The target is an anti-anti-sigma factor from Colwelliaceae.

Target sequence: MTVSRRISPDGKELVIAIDARFDFSLHQLFRDAYTSITTQDLSYVLDLSKTEYMDSSALGMILLLKDHVQLYAGQLTISKPSETVRKILEIAQFQRLMTIE

Starting antibody Fv, with heavy (HC) and light (LC) chains each numbered sequentially: VH: EVQLLESGGGLVQPGGSLRLSCAASGFIFSFSFMSWVRQAPGKGLEWVSSILVSTNVTYYADSVKGRFTISRDNSKNTLYLQMNSLRAEDTAVYYCARAILHMKPISVSMDVWGQGTTVTVSS VL: QAVLTQPASLSASPGASASLTCTLRSGINVGDYGIYWYQQKPGSPPQYLLRYYSDSDKQQGSGVPSRFSGSKDASANAGILLISGLQSEDEADYYCMISDFFGIVFGGGTKLTVL

A model of the two together, with the target as the first chain:
Amino acid sequence: MTVSRRISPDGKELVIAIDARFDFSLHQLFRDAYTSITTQDLSYVLDLSKTEYMDSSALGMILLLKDHVQLYAGQLTISKPSETVRKILEIAQFQRLMTIE
Amino acid sequence: EVQLLESGGGLVQPGGSLRLSCAASGFIFSFSFMSWVRQAPGKGLEWVSSILVSTNVTYYADSVKGRFTISRDNSKNTLYLQMNSLRAEDTAVYYCARAILHMKPISVSMDVWGQGTTVTVSS
Amino acid sequence: QAVLTQPASLSASPGASASLTCTLRSGINVGDYGIYWYQQKPGSPPQYLLRYYSDSDKQQGSGVPSRFSGSKDASANAGILLISGLQSEDEADYYCMISDFFGIVFGGGTKLTVL
Repeated sequence: MTVSRRISPDGKELVIAIDARFDFSLHQLFRDAYTSITTQDLSYVLDLSKTEYMDSSALGMILLLKDHVQLYAGQLTISKPSETVRKILEIAQFQRLMTIE
Repeated sequence: EVQLLESGGGLVQPGGSLRLSCAASGFIFSFSFMSWVRQAPGKGLEWVSSILVSTNVTYYADSVKGRFTISRDNSKNTLYLQMNSLRAEDTAVYYCARAILHMKPISVSMDVWGQGTTVTVSS
Repeated sequence: QAVLTQPASLSASPGASASLTCTLRSGINVGDYGIYWYQQKPGSPPQYLLRYYSDSDKQQGSGVPSRFSGSKDASANAGILLISGLQSEDEADYYCMISDFFGIVFGGGTKLTVL
């Protein structure tokens, strides 16, 4: 499964993980992971630890997630991007919009 | 099919201003990286400016910094180039192009180009 | 010194091959860059041809015939566009390009004549 979703053991985080390629081919699966979640004040974690490739369409998809998270007063953290993925996020100025760990 | 159509070119005197538009269709504009590239008569291609449409992060060639502003309107799927303090050396055909981000190495390609719009800066 | 240098012109016969070079200036290394190639015919916008980084990491543009291919000559610090089986419609200007995310640089272009 190239997109997965789980609740953290403490119930306070929704984790969305991207396996291998994060590009437009995942658009619908990625949206389906979060659009039905309307919980207020939830922490969202986008886990990129297994993400090997990311392109500019993925940046747009992350921003749509950010909009959803903000609509429900939550927080978004990008977790464990590789060095190359981190550089793409930083070039796009994502560190100004969300936490990158 | 991806289509890009530039407009807004014309004749303008040095020191004048002009705004170019690029209407985009056939792709998700808000997810794209867009560029302006110009070509002076009989000369080669020169990159002018780029924008990551989603975040509004912009980049400029040194020759145009402080004079040109790239922008977009996502509701109209349109890219703009505001050109101020125009000089004779800004005379060129101006192309808009869609860029694709590549990861290794981090770089961009320009896979779709418009037909261009001509700007002439002359007294 | 220009960042990318291309010969101004090149001639070759129909059916032959043409090898177009794009030389990077001293201080930067062709091994570190994807080399992008564009074709431009008179009165038309440029068209993306291909990208070459390595044999395992390259991309052909949409609809671009396989007789167009990219390579690198590390000893010359150059990207190479090879056009085999030259046809009259291959007569055009050819530009190489490199980018990092903050800047984009084109070569001066090579005019290919098919005689």

All structures and effects on binding described here are computed predictions rather than measurements.

The starting design serves as the template for the first candidate, HC F31N. The original phenylalanine, in CDR-H1, lies against target F24, H27, S57, G60, M61 and L64. Introduced into this binder, the substitution is a predicted setback for binding. No reliable pose is obtained, but a small polar amide is probably a poor replacement for a ring covering this largely nonpolar helical surface.

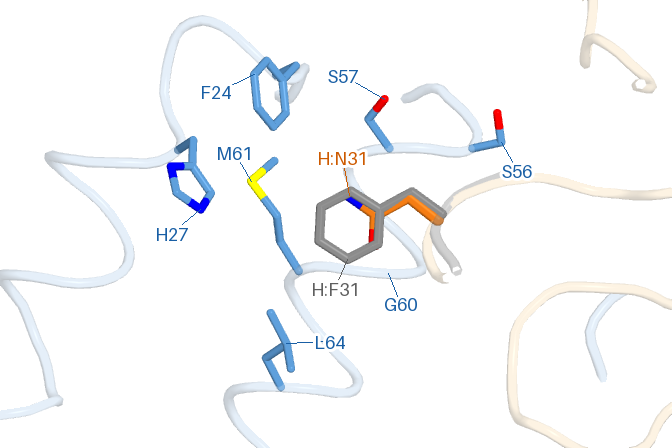
HC F31N is shown near target F24, H27, M61 and L64, with the old side chain gray, the new one orange and target residues blue. Dashes in these pictures mark polar contacts in a single prediction; the text counts only contacts that most of the models share.

The binder is next altered by LC F101M, at a CDR-L3 position touching target I91. Its modelled grip stays about as it was, and the template is retained. Methionine also meets I91, suggesting that either hydrophobic side chain can supply this contact.

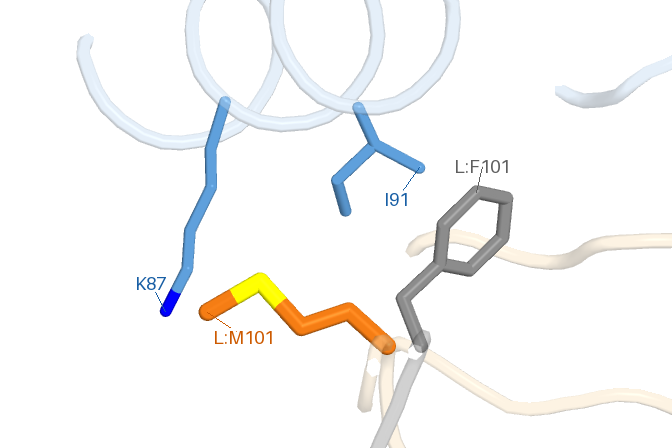
LC F101M is shown beside target K87 and I91.

HC S54P replaces a CDR-H2 serine that only grazes target G60 and L63. Predicted affinity is similar to that of the template, which is kept. Proline reaches target L63, A92, F94 and L97, while HC F33 gains target S56 and L59, and HC T55 hydrogen-bonds to the backbone of target A92. These gains may be offset as HC F31 loses target F24 and S57, and HC L52 loses target L59.

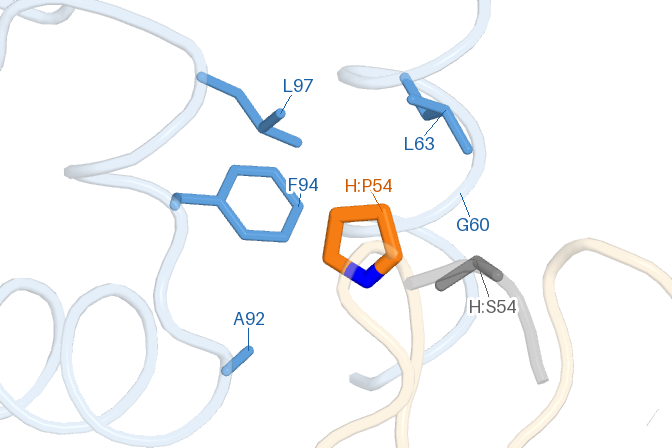
HC S54P is shown among target G60, L63, A92, F94 and L97.

HC Y59F removes the hydroxyl from a CDR-H2 tyrosine that hydrogen-bonds to the backbone of target I91. The substitution is expected to favor complex formation, and this candidate becomes the template. The ring now rests on I91, and the HC F31 backbone gains a hydrogen bond to target S56. Nonpolar contact may suit this spot better than a hydroxyl that must shed water to form its bond.

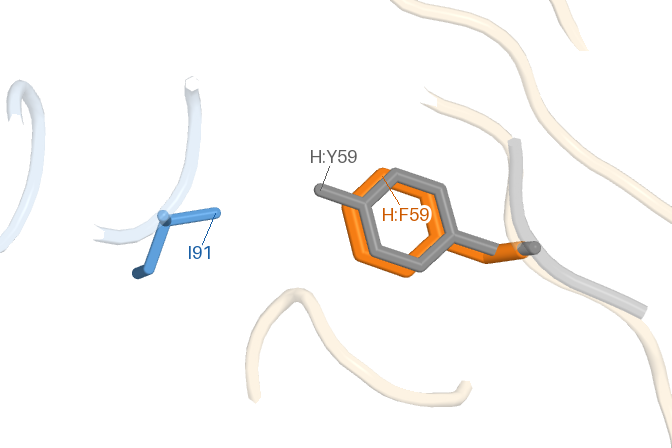
HC Y59F is shown beside target I91.

HC F31H changes the ring that now contacts target F24, S57, G60, M61 and L64, in a residue whose backbone bonds to target S56. Against the template, it is predicted to make a far poorer binder and is set aside. The complex cannot be placed with confidence. Since histidine is aromatic but smaller and more polar, a ring alone appears insufficient.

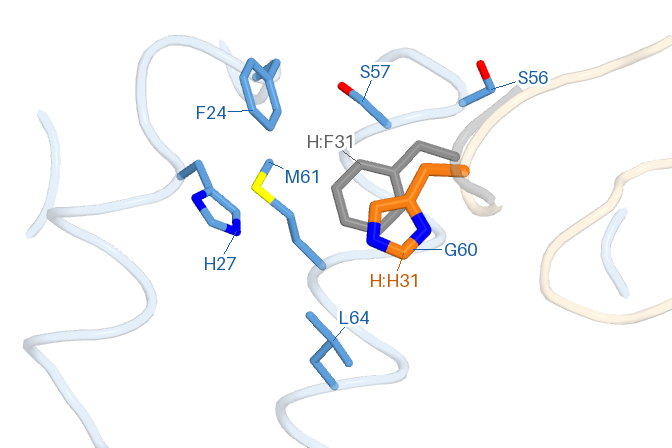
HC F31H is laid onto the earlier design's pose, near target F24, H27, M61 and L64.

HC S32D puts a negative charge in CDR-H1, where serine lightly brushes target S56. In this binder it is a computed setback for binding and is not kept. With no dependable pose, contacts cannot explain the result, although desolvating a carboxylate so near the target could be costly.

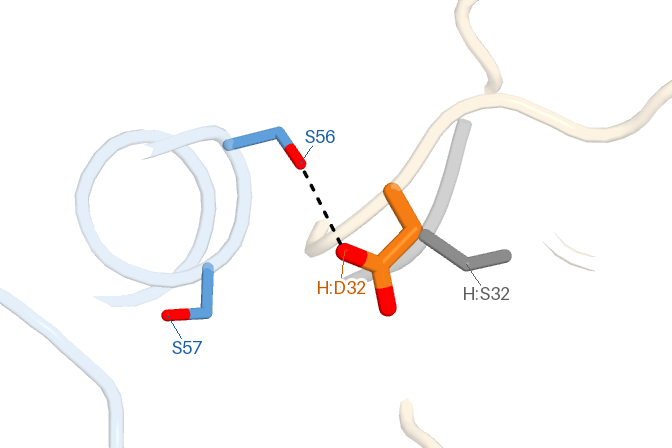
HC S32D is shown near target S56 and S57.

The binder is again altered by HC F31N, now alongside HC Y59F, removing the ring that spans target F24, S57, G60, M61 and L64. Its predicted grip is greatly loosened, and the template stands. Again no trustworthy pose emerges, and lost hydrophobic coverage remains the likely cause.

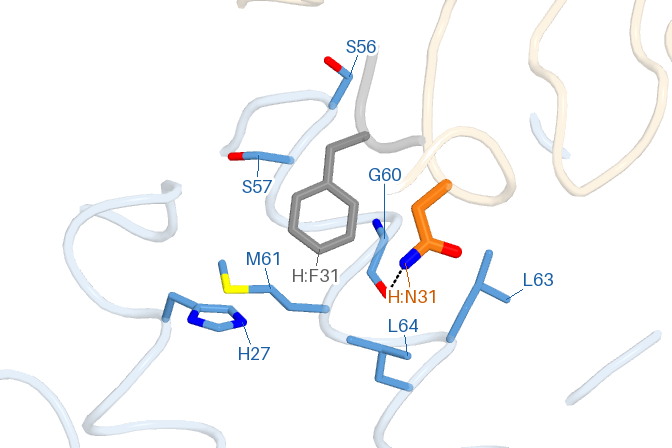
HC F31N is shown near target H27, G60, M61, L63 and L64.

HC M103Q replaces a CDR-H3 methionine nestled among target Y53, M54, T84 and I88. Computed affinity is lower than the template's, so methionine stays. Glutamine still meets Y53, T84 and I88 and hydrogen-bonds to the backbones of target E52 and M54. However, HC F31 loses its bond to target S56, and HC L101 loses contact with target D55. The new bonds apparently do not repay these losses and the burial of an amide.

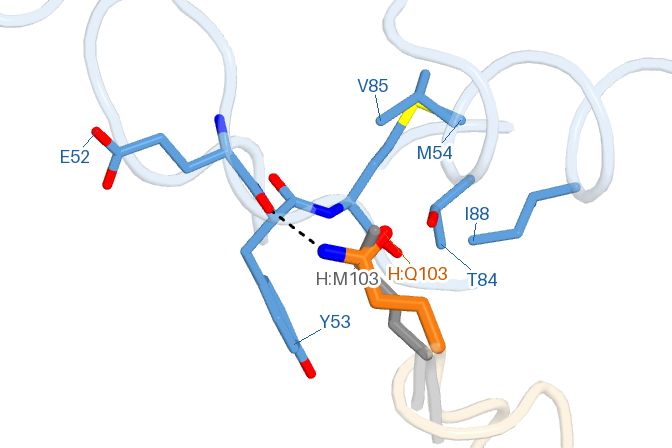
HC M103Q is shown among target E52, Y53, M54, T84 and I88.

HC T55N exchanges a CDR-H2 threonine that leans on target F94. The substitution is predicted to favor complex formation strongly and is carried into the template. Asparagine itself makes no persistent target contact, but HC F31 gains a backbone-to-backbone hydrogen bond with target S57, and HC F33 settles against target S56 and L59. The benefit may therefore be indirect, arising from better seating of the neighboring CDR-H1.

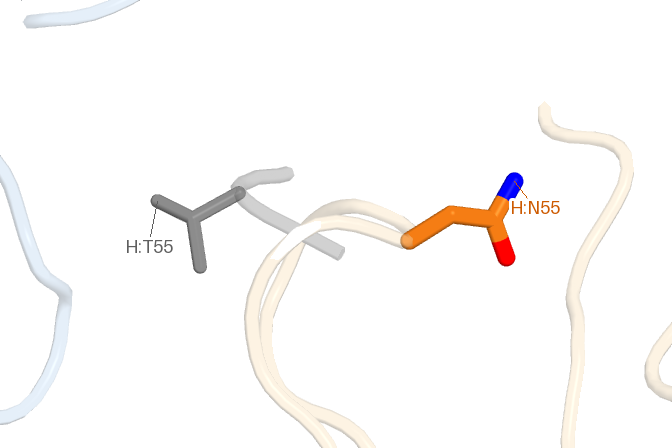
HC T55N is shown with the old binder laid onto the new pose and no target residue near enough to draw.

HC F31L puts an aliphatic side chain where phenylalanine covers target F24, H27, S57, G60, M61 and L64. Relative to the template, the candidate is predicted to be a much poorer binder and is dropped. Leucine keeps F24, S57, G60 and the backbone bond with S57, but loses H27, M61, L64 and the bond to target S56. The site seems to require the breadth of the phenyl ring as well as its hydrophobicity.

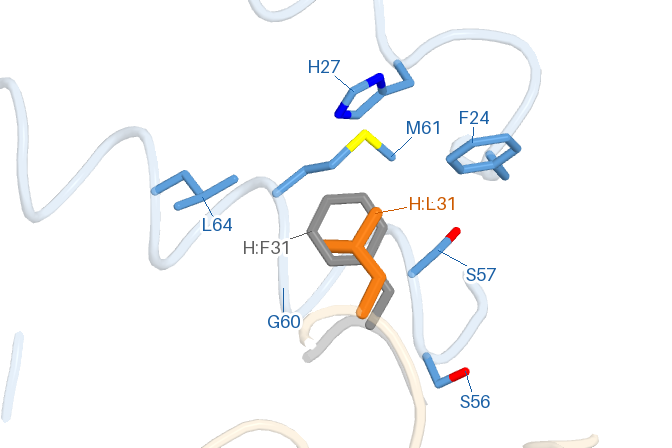
HC F31L is shown among target F24, H27, S57, G60, M61 and L64.

HC S32T adds a methyl group to the serine that skims target S56. This is a neutral change for predicted binding and is not adopted. Threonine makes the same marginal contact, so the position appears to tolerate a small uncharged residue more readily than aspartate.

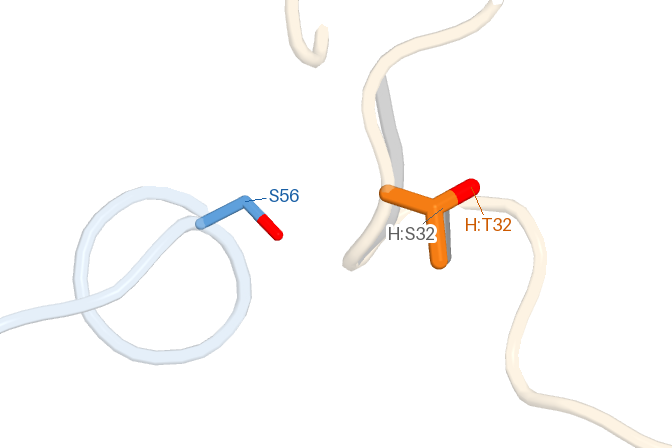
HC S32T is shown beside target S56.

The binder is then altered by HC F33L, in CDR-H1, where the ring contacts target S56 and L59. Its modelled hold is loosened, and phenylalanine is retained. Leucine keeps S56 but no longer reaches L59. A new contact between HC V53 and target S56 apparently cannot replace that hydrophobic packing.

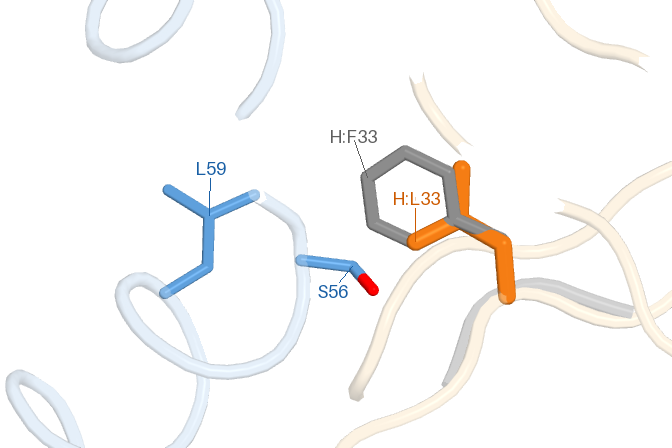
HC F33L is shown beside target S56 and L59.

LC F101M and LC F102Q are introduced together in CDR-L3. In the template, LC F101 touches target K87 and I91, while LC F102 has no lasting target contact. Predicted affinity is higher, and both substitutions enter the template. Methionine lies against target I88 and I91, and glutamine just reaches I91. A flexible chain may fit the isoleucines well, with a polar neighbor better suited to the rim. LC F101M alone is neutral on the starting template, but that background differs, so neither substitution can take sole credit.

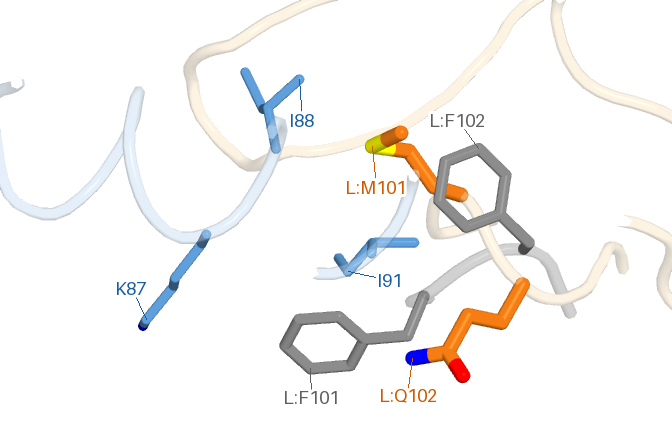
LC F101M and LC F102Q are shown near target K87, I88 and I91.

HC F31L is next paired with LC Q102I, changing both the ring on the target patch around F24 and M61 and the glutamine grazing target I91. The pair is expected to disfavor complex formation and is not retained. Isoleucine likewise only brushes I91, while leucine keeps both backbone hydrogen bonds but again loses target H27, M61 and L64. Given its earlier effect alone, HC F31L is the likelier cause.

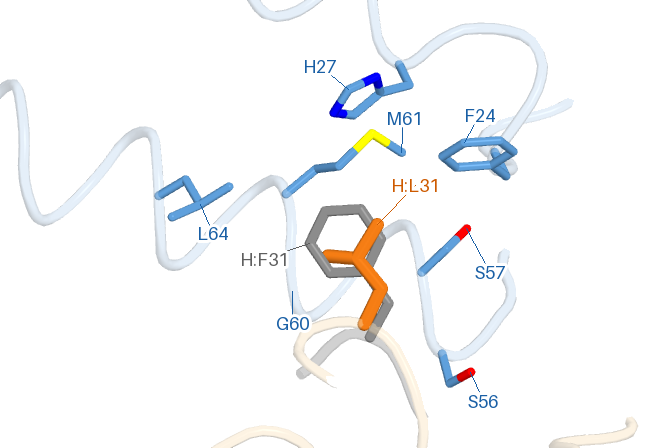
HC F31L is shown near target F24, H27, S56, S57, M61 and L64.

HC L101T and HC I106P together alter CDR-H3, where the leucine contacts target D55 and I88, and the isoleucine contacts target T84, K87 and I88. Against the template, they are predicted to leave a far poorer binder, and neither is kept. Threonine meets target S56 instead, and proline retains T84 and I88 but loses K87, although HC M103 gains target V85. Reduced hydrophobic cover or a changed loop conformation could be responsible, and the two substitutions cannot be separated.

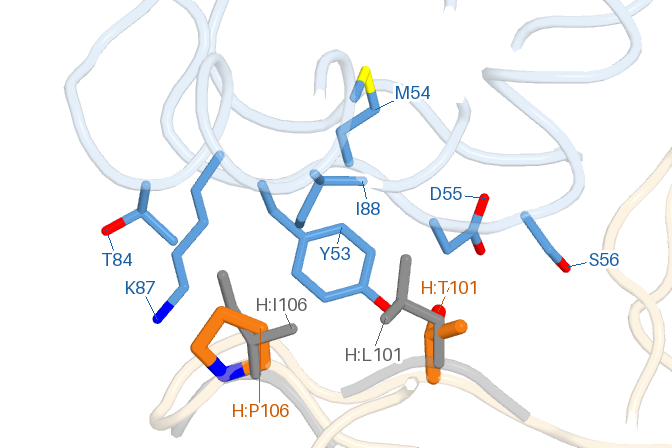
HC L101T and HC I106P are shown near target D55, S56, T84, K87 and I88.

The best design overall carries HC T55N, HC Y59F, LC F101M and LC F102Q. It is predicted to bind far better than the starting design, with a confidently modelled interface.

Final sequence: VH: EVQLLESGGGLVQPGGSLRLSCAASGFIFSFSFMSWVRQAPGKGLEWVSSILVSNNVTFYADSVKGRFTISRDNSKNTLYLQMNSLRAEDTAVYYCARAILHMKPISVSMDVWGQGTTVTVSS VL: QAVLTQPASLSASPGASASLTCTLRSGINVGDYGIYWYQQKPGSPPQYLLRYYSDSDKQQGSGVPSRFSGSKDASANAGILLISGLQSEDEADYYCMISDMQGIVFGGGTKLTVL

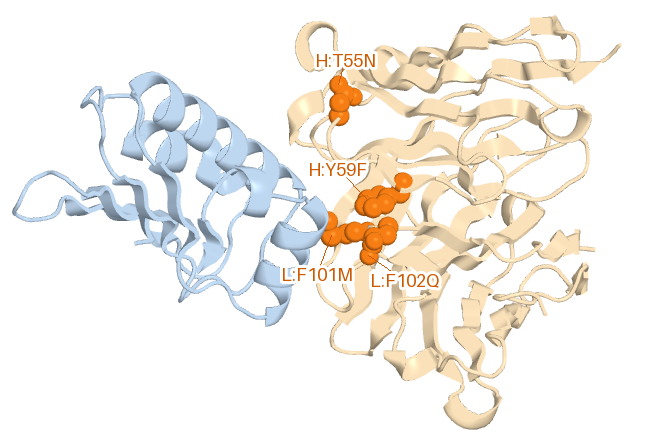
The whole final complex is shown with the target pale blue, the binder pale orange and side chains that differ from the start as orange spheres.

The predictions favor a binder that covers the target's helices with large nonpolar side chains. Phenylalanine is preferred at HC 31, spanning target F24, H27, M61 and L64, and at HC 33, reaching target L59. In CDR-H3, HC L101, M103 and I106 gather around target I88, joined by LC M101, which also covers target I91. HC I28, L52, V53 and V57 add further packing, though alternatives there are untested. Phenylalanine is favored over tyrosine at HC 59, while polar amides fit where direct contact is minimal, as with asparagine at HC 55 and glutamine at LC 102 alongside LC M101.

The same predictions argue against smaller or more polar residues at HC 31, leucine at HC 33, aspartate at HC 32, glutamine at HC 103, and threonine at HC 101 combined with proline at HC 106. On this surface, they favor preserving hydrophobic coverage over trading it for additional hydrogen bonds.